# Substitutions in an antibody Fv against a HicB-like antitoxin

The starting design was an antibody Fv placed against a HicB-like antitoxin domain protein from Bacillaceae, with VH mainly on a helix and VL mainly on neighbouring strands and loops. All structures and binding effects here were a prediction model's presumably reasonable guesses, and none was measured.

Target: MPMYKFYAMIDREKLDGTGHYMVSFPDVENCFTYGEDMQEAVSNAHDALRELLIVEEQRGKGIPKASKLPDLVLKQGASYVLIEVNTDVKREAV

Starting design: VH: QVQLQESGPGLVKPSETLSLTCAVSGYSISGLFSLGWIRQPPGKGLEWIGSIFLTGSTSYNPSLKSRVTISVDTSKNQFSLKLSSVTAADTAVYYCAGEELDDLDSYNWGQGTLVTVSS VL: QSVLTQPPSVSAAPGQKVTISCSGSSSFLKIFYVSWYQQLPGTAPKRLIYDNSERPSGIPDRFSGSKSGTSATLGITGLQTGDEADYYCGTDFAFRASVFGGGTKLEIK

The two are predicted to dock like this:
Amino acid sequence: MPMYKFYAMIDREKLDGTGHYMVSFPDVENCFTYGEDMQEAVSNAHDALRELLIVEEQRGKGIPKASKLPDLVLKQGASYVLIEVNTDVKREAV
Amino acid sequence: QVQLQESGPGLVKPSETLSLTCAVSGYSISGLFSLGWIRQPPGKGLEWIGSIFLTGSTSYNPSLKSRVTISVDTSKNQFSLKLSSVTAADTAVYYCAGEELDDLDSYNWGQGTLVTVSS
Amino acid sequence: QSVLTQPPSVSAAPGQKVTISCSGSSSFLKIFYVSWYQQLPGTAPKRLIYDNSERPSGIPDRFSGSKSGTSATLGITGLQTGDEADYYCGTDFAFRASVFGGGTKLEIK
């Protein structure tokens, strides 16, 4: 099964007036989450990316090309973390 | 066609736990990508409560996260919401919603159920 | 309040057209696909638009959606009295952080 690697951008921006860490992926549209601290933000980034890519593969959509870090336009103050996922899903009870 | 229907008590006392069930029909709940709860206080807008995903992971609205649990019972083809320590501010119409993995057109809401929090 | 801002109300005459805006920061809207929901009086919301501009089956093409910069827009042409409803923009539940706008009441006069 495919292994994917994409950079997450983790930034401390307000979400409804709180100080949460917001997560987005420069190369992956519609992939967004947050965490109350950096550890939770990274864990949620993994889950969000994996879930989105499962959907993209199942629906036959194209998977975006991952950028290398030097090719990204970096936002000052944000952290960039390489997130690795595979889309190997054993169907389970939801 | 996926159909969803909320059920549960219409009246809950302050400080108690609000508990609702969403029954899914026309489709196996284990094949749904996402299942969510949304609420709407009378005369106000929509507020997302939380979701549970095919992977088993959950995500909750930060403002409610400490009080919310969403779970799935695949044997009954149902999923549930528990919201603890309720106050009058939790009075709302509660909706369940679900999205199929295989069909983007299948994003459907239940009819909604009013829950009033009152002594 | 909401990171997505909508006007509280809009009005137009039957047969005319209207647009409803949904504003947010450009950094926020660049990463989201926007959905639009119609809530007729006394009913559950129904999705009109997903993925910024796509219509589910059964939604007529007089409903349209677009997104650019800091704004997403729902357009409704050929207004009918049955279009009188509340309209919400939002993100879909696949985001793990679903967000709704405050809603716009459409009055047909």

Numbering is sequential within each chain; binder residues are marked VH or VL, and all others belong to the target. VH Phe33, VH Phe53 and VL Arg96 gathered around Glu51, while the third VH loop met Val55, Gln58 and Arg59. The first VL loop covered Leu15, Asn30 and Phe32. Each trial was made from, and compared with, the best design so far, called the working design.

Trial 1. VH glutamate 99, which formed a salt bridge with Arg59, was changed to glutamine. Computed binding went up, and the substitution was kept. The glutamine had no steady contact, but the pose shifted, pairing VL Asp51 with Arg59 and bringing VH Leu104 onto Val55. The benefit may have come from this repositioning.

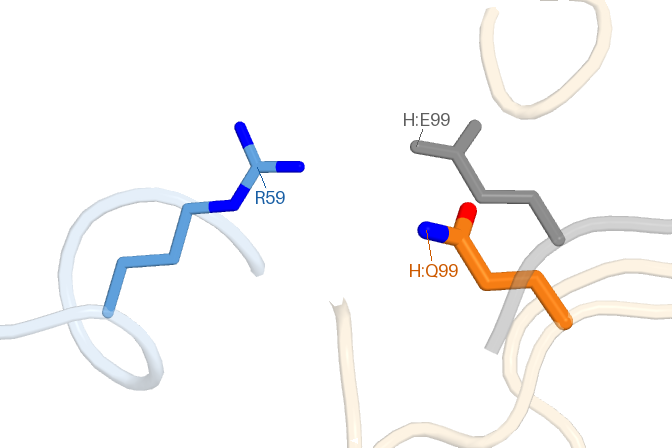
VH glutamate 99 to glutamine near Arg59, with the old side chain gray, the new one orange and target residues blue. These views use one predicted model apiece and draw its polar contacts as dashes; some don't hold up in repeat predictions, and the text doesn't count them.

Trial 2. The substitutions were VH isoleucine 29 to valine, VH aspartate 102 to arginine and VH leucine 104 to alanine. The isoleucine had no steady contact, the aspartate grazed Gln58, and the leucine lay against Val55, Gln58 and Arg59. The modelled interface improved, and all three were retained. The arginine hydrogen-bonded to Gln58, the alanine still touched Arg59, and the loop backbone gained hydrogen bonds to Arg59, suggesting a better-seated loop.

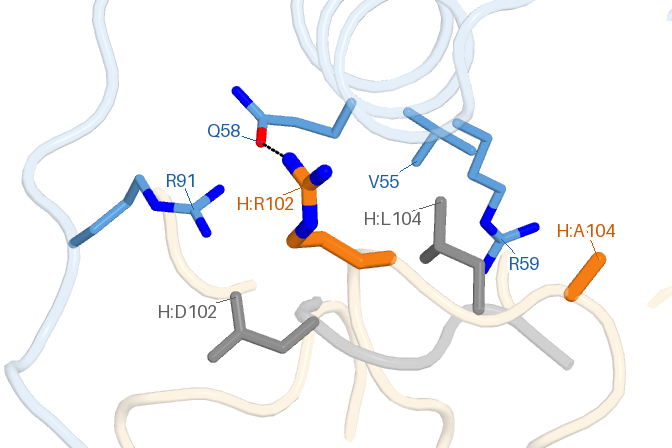
VH leucine 104 to alanine and VH aspartate 102 to arginine, with Val55, Gln58 and Arg59.

Trial 3. This combined VH phenylalanine 33 to valine, VH phenylalanine 53 to tyrosine and VL threonine 91 to alanine. Both rings had touched Glu51, the first also Val55; the threonine lacked a steady partner. The variant was inferior by the score. The tyrosine kept Glu51, but the valine reached only Val55, and VL Ala97 left Phe32 and Tyr34. Lost packing plausibly outweighed gains elsewhere.

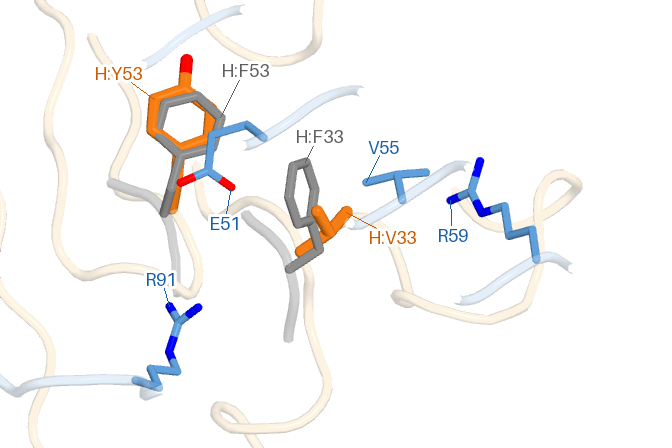
VH phenylalanine 33 to valine and VH phenylalanine 53 to tyrosine, beside Glu51 and Val55.

Trial 4. VH leucine 54, resting on Val89, was changed to tyrosine. This was predicted to be harmful. The ring lay against Arg91 instead, perhaps a poor exchange for a hydrophobic contact.

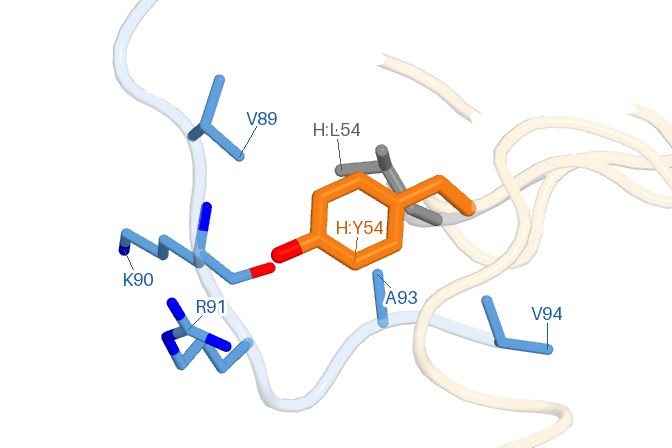
VH leucine 54 to tyrosine, near Val89 and Arg91.

Trial 5. VH phenylalanine 53, which leaned on Glu51, was changed to threonine. Computed binding went down. The threonine still touched Glu51 and added a hydrogen bond, which apparently could not replace the ring's broad surface.

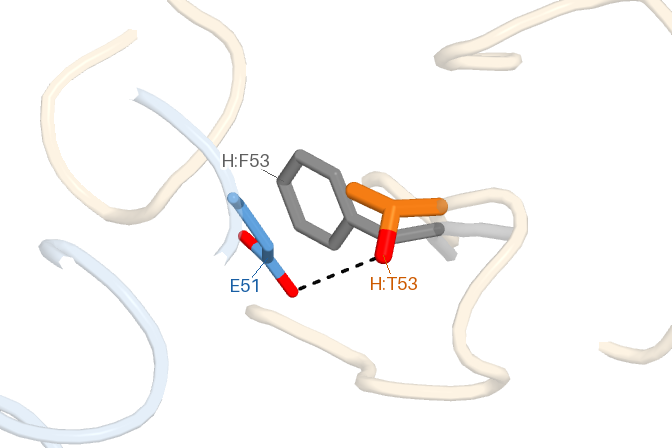
VH phenylalanine 53 to threonine, beside Glu51.

Trial 6. The substitutions were VH glutamine 99 to tyrosine, VL isoleucine 31 to valine and VL tyrosine 33 to leucine. The glutamine had grazed Arg59, the isoleucine had covered Ser24 and Phe32, and VL Tyr33 had held Glu29 and Asn30. The modelled interface deteriorated sharply. Backbone bonds to Asn30 survived, but the isoleucine's packing, the hydrogen bond to Glu29 and part of the hold on Arg59 disappeared, probably all contributing.

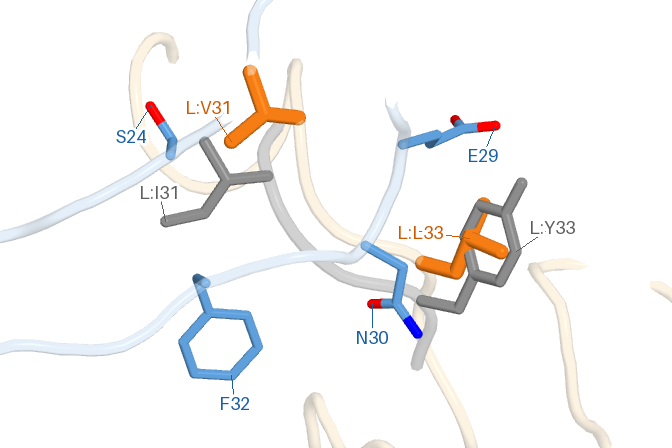
VL isoleucine 31 to valine and VL tyrosine 33 to leucine, with Ser24, Glu29, Asn30 and Phe32.

Trial 7. VH phenylalanine 53 to valine, VH tyrosine 60 to glutamine and VL phenylalanine 28 to tyrosine replaced residues contacting Glu51, Tyr34 and Leu15, respectively. By the score, the result was inferior. Those contacts persisted, and VL Tyr28 added hydrogen bonds to the backbone of Lys14 and Leu15. Losing the ring beside Glu51 may have cost more, as trial 5 suggested.

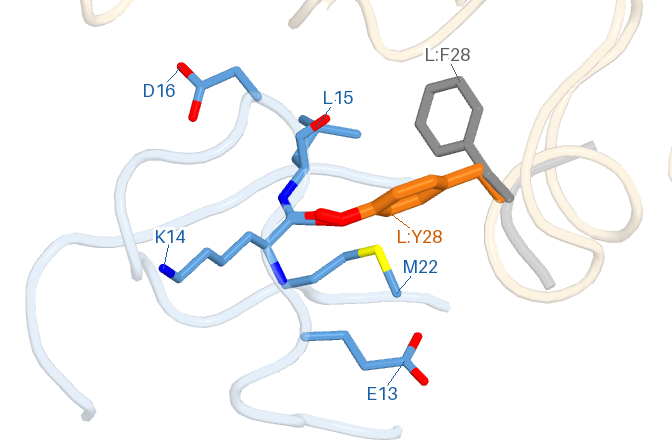
VL phenylalanine 28 to tyrosine, near Lys14, Leu15 and Met22.

Trial 8. VH phenylalanine 53 to isoleucine accompanied VH aspartate 103 to tyrosine and VL phenylalanine 28 to leucine. The original residues met Glu51, Arg59 (marginally) and Leu15, respectively. Computed binding went down steeply. The VH contacts remained, while the leucine traded Leu15 for Met22. Removing both interface rings was a likely cause.

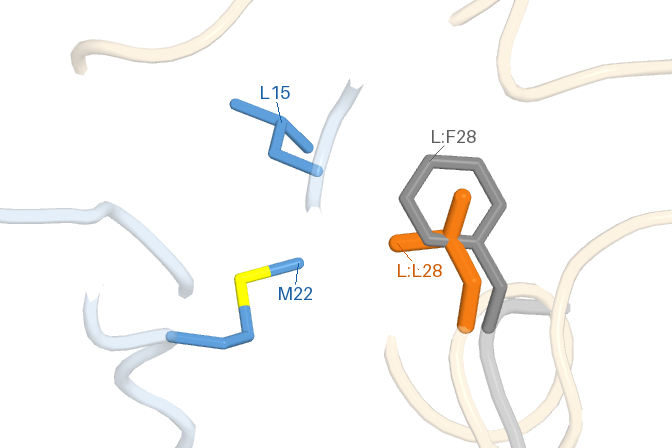
VL phenylalanine 28 to leucine, with Leu15 and Met22.

Trial 9. VH leucine 54 to tyrosine returned, alongside VL isoleucine 31 to arginine and VL arginine 96 to phenylalanine. The leucine had touched Val89 and the isoleucine Ser24 and Phe32; VL Arg96 had formed a salt bridge with Glu51. The combination was superior by the score and became the working design. VH Tyr54 lay against Ile54, Val89 and Arg91, its backbone bonding to Glu51 and Arg91. VL Arg31 bonded to the backbone of Phe25 and Pro26, and VL Phe96 met Thr33. Since the tyrosine alone had been unfavourable, the gain probably required one or both VL substitutions.

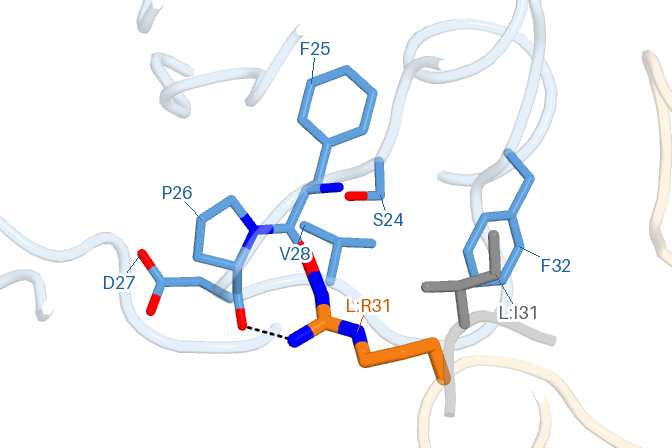
VL isoleucine 31 to arginine, with Ser24, Phe25, Pro26 and Phe32.

Trial 10. This combined VH tyrosine 54 to arginine, VL phenylalanine 32 to tryptophan and VL aspartate 51 to glutamine. The tyrosine had covered Ile54, Val89 and Arg91, the phenylalanine met target Phe32, and the aspartate paired with Lys61. The set was predicted to be very harmful. No reliable pose emerged, so repulsion from Arg91, crowding and a lost salt bridge remained conjectures.

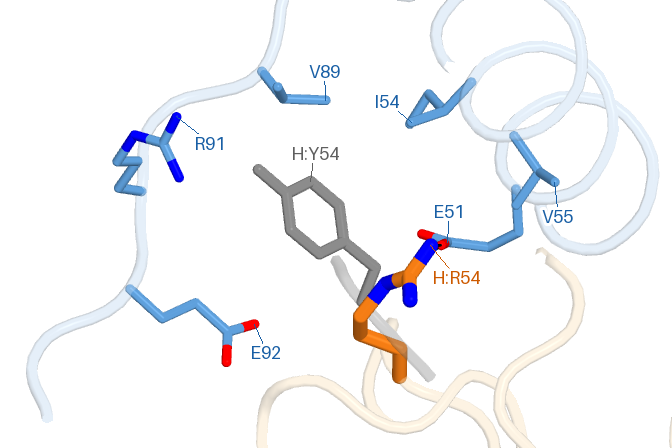
VH tyrosine 54 to arginine, with Glu51, Ile54, Val89 and Arg91.

Trial 11. The substitutions, all in VH, were leucine 32 to tyrosine, serine 57 to valine and aspartate 103 to leucine. The original leucine's backbone bonded to Arg91, the serine touched Asp47 and hydrogen-bonded to Glu51, and the aspartate grazed Arg59. The modelled interface deteriorated greatly. The valine kept only Asp47, and VL Arg31 left Phe25 and Pro26. A nonpolar group may have suited this acidic patch poorly.

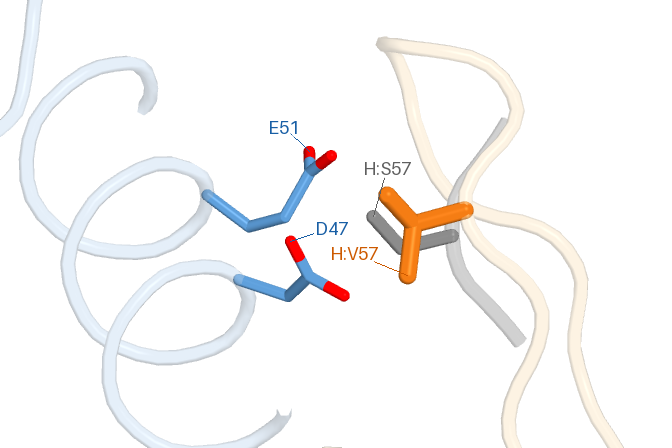
VH serine 57 to valine, beside Asp47 and Glu51.

Trial 12. VH phenylalanine 33 to serine, VH tyrosine 54 to leucine and VL phenylalanine 32 to glutamine were tried together. The first ring had touched Glu51 and Val55, the second Ile54, Val89 and Arg91, and the third target Phe32. Computed binding was essentially unchanged, and the working design stayed. The glutamine kept its partner, but both VH positions lost packing; the contacts did not explain this tolerance.

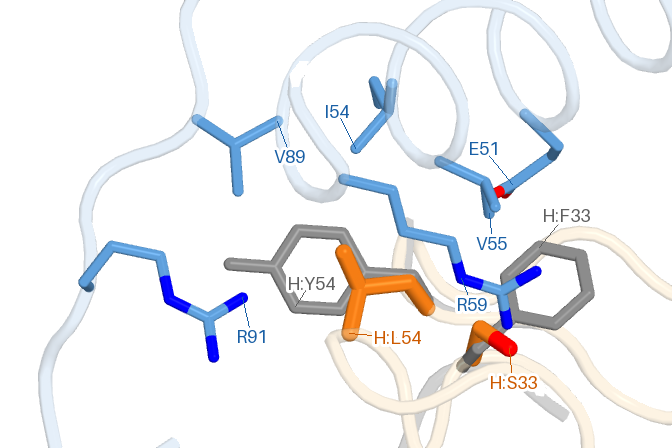
VH tyrosine 54 to leucine and VH phenylalanine 33 to serine, with Glu51, Ile54, Val55 and Arg91.

Trial 13. VH arginine 102 to methionine accompanied VL arginine 31 to glycine and VL tyrosine 33 to leucine. These side chains had hydrogen-bonded to Gln58, the backbone of Phe25 and Pro26, and Glu29, respectively. The variant was far inferior by the score. It could not be placed with confidence, possibly because none of the replacements could supply those bonds.

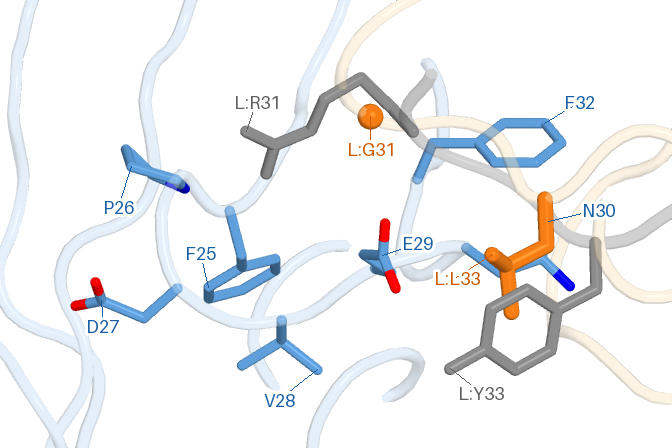
VL arginine 31 to glycine and VL tyrosine 33 to leucine, with Phe25, Pro26, Glu29 and Asn30.

Trial 14. The substitutions were VH tyrosine 54 to glutamate, VH serine 57 to arginine and VL phenylalanine 93 to leucine. The tyrosine's partners included Ile54 and Arg91, the serine met Asp47 and Glu51, and the phenylalanine touched Leu52. Computed binding went far down. The arginine formed a salt bridge with Glu51, but the pose shifted, the other replacements lacked steady contacts, and VH Thr55 lost packing and a backbone bond to Glu51. The new charge pair apparently could not offset this disruption.

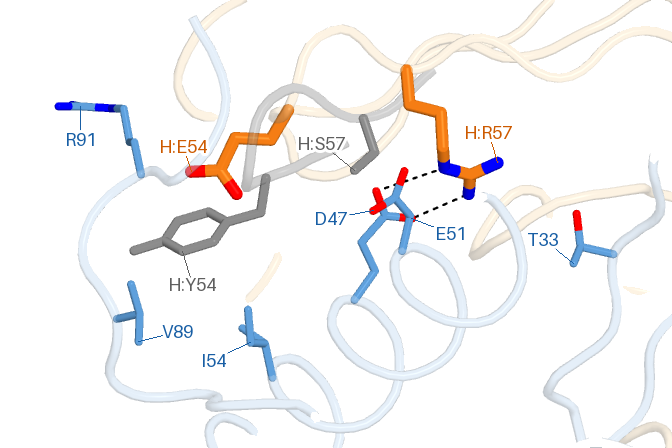
VH tyrosine 54 to glutamate and VH serine 57 to arginine, with Asp47, Glu51, Ile54 and Arg91.

Trial 15. This combined VH leucine 101 to isoleucine, VL phenylalanine 93 to proline and VL phenylalanine 95 to threonine. The leucine had contacted Val55, Gln58 and Arg59, VL Phe93 touched Leu52, and VL Phe95 had no steady partner. The set was predicted to be helpful and was kept. The isoleucine preserved the leucine's contacts, the proline made no steady contact, and the threonine reached Asn30. Although VL Arg31 left Phe25 and Pro26, VH Lys65 paired with Glu36 and VH Gln99 bonded to Arg59, suggesting a benefit spread across the interface.

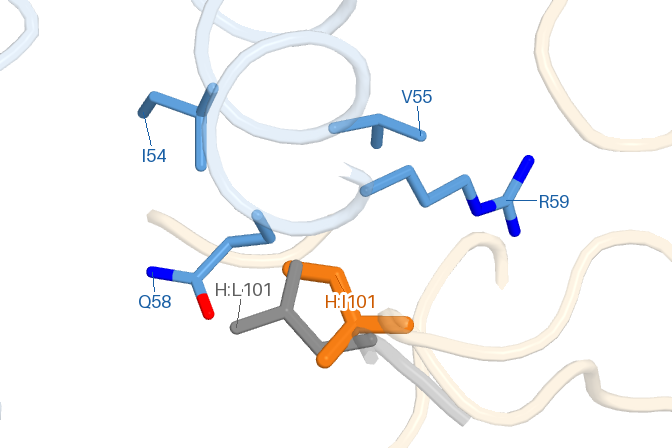
VH leucine 101 to isoleucine, with Val55, Gln58 and Arg59.

The design from trial 15 was the best overall, far superior to the start by the score, with a confidently predicted interface.

Final design: VH: QVQLQESGPGLVKPSETLSLTCAVSGYSVSGLFSLGWIRQPPGKGLEWIGSIFYTGSTSYNPSLKSRVTISVDTSKNQFSLKLSSVTAADTAVYYCAGQEIRDADSYNWGQGTLVTVSS VL: QSVLTQPPSVSAAPGQKVTISCSGSSSFLKRFYVSWYQQLPGTAPKRLIYDNSERPSGIPDRFSGSKSGTSATLGITGLQTGDEADYYCGTDPATFASVFGGGTKLEIK

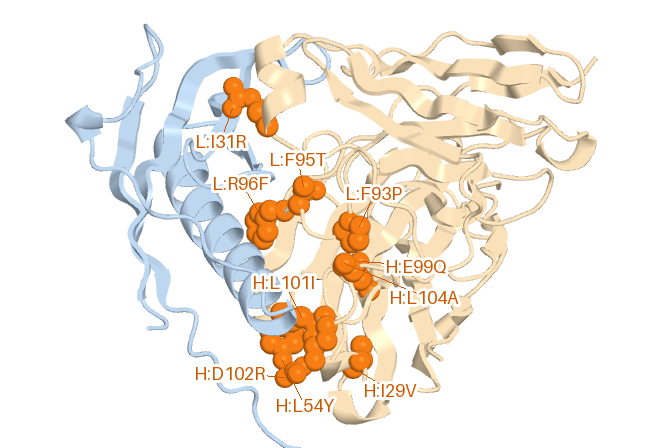
The final complex, with the target pale blue, the binder pale orange and side chains differing from the start as orange spheres.

Along the target helix, the predictions favoured phenylalanine at VH 53 against Glu51, with small hydroxyl-bearing residues at VH 55 and 57 beside Glu51 and Asp47. Around Val55, Gln58 and Arg59, they favoured neutral glutamine at VH 99, an aliphatic residue at VH 101, arginine at VH 102 and alanine at VH 104, with the loop backbone bonding to Arg59.

On the strands and loops, they favoured phenylalanine at VL 28 against Leu15 and Met22, tyrosine at VL 33 bonding to Glu29, and arginine at VL 31, which finally paired with Asp11 and Glu13. VL Phe96 spanned Thr33 and the helix. Most of these preferences rested on grouped substitutions or final contacts and remained tentative. The predictions argued against replacing VH Phe53, charging VH 54, enlarging VH Ser57 or putting leucine at VL 33, and an added hydrogen bond or salt bridge did not by itself ensure better computed binding.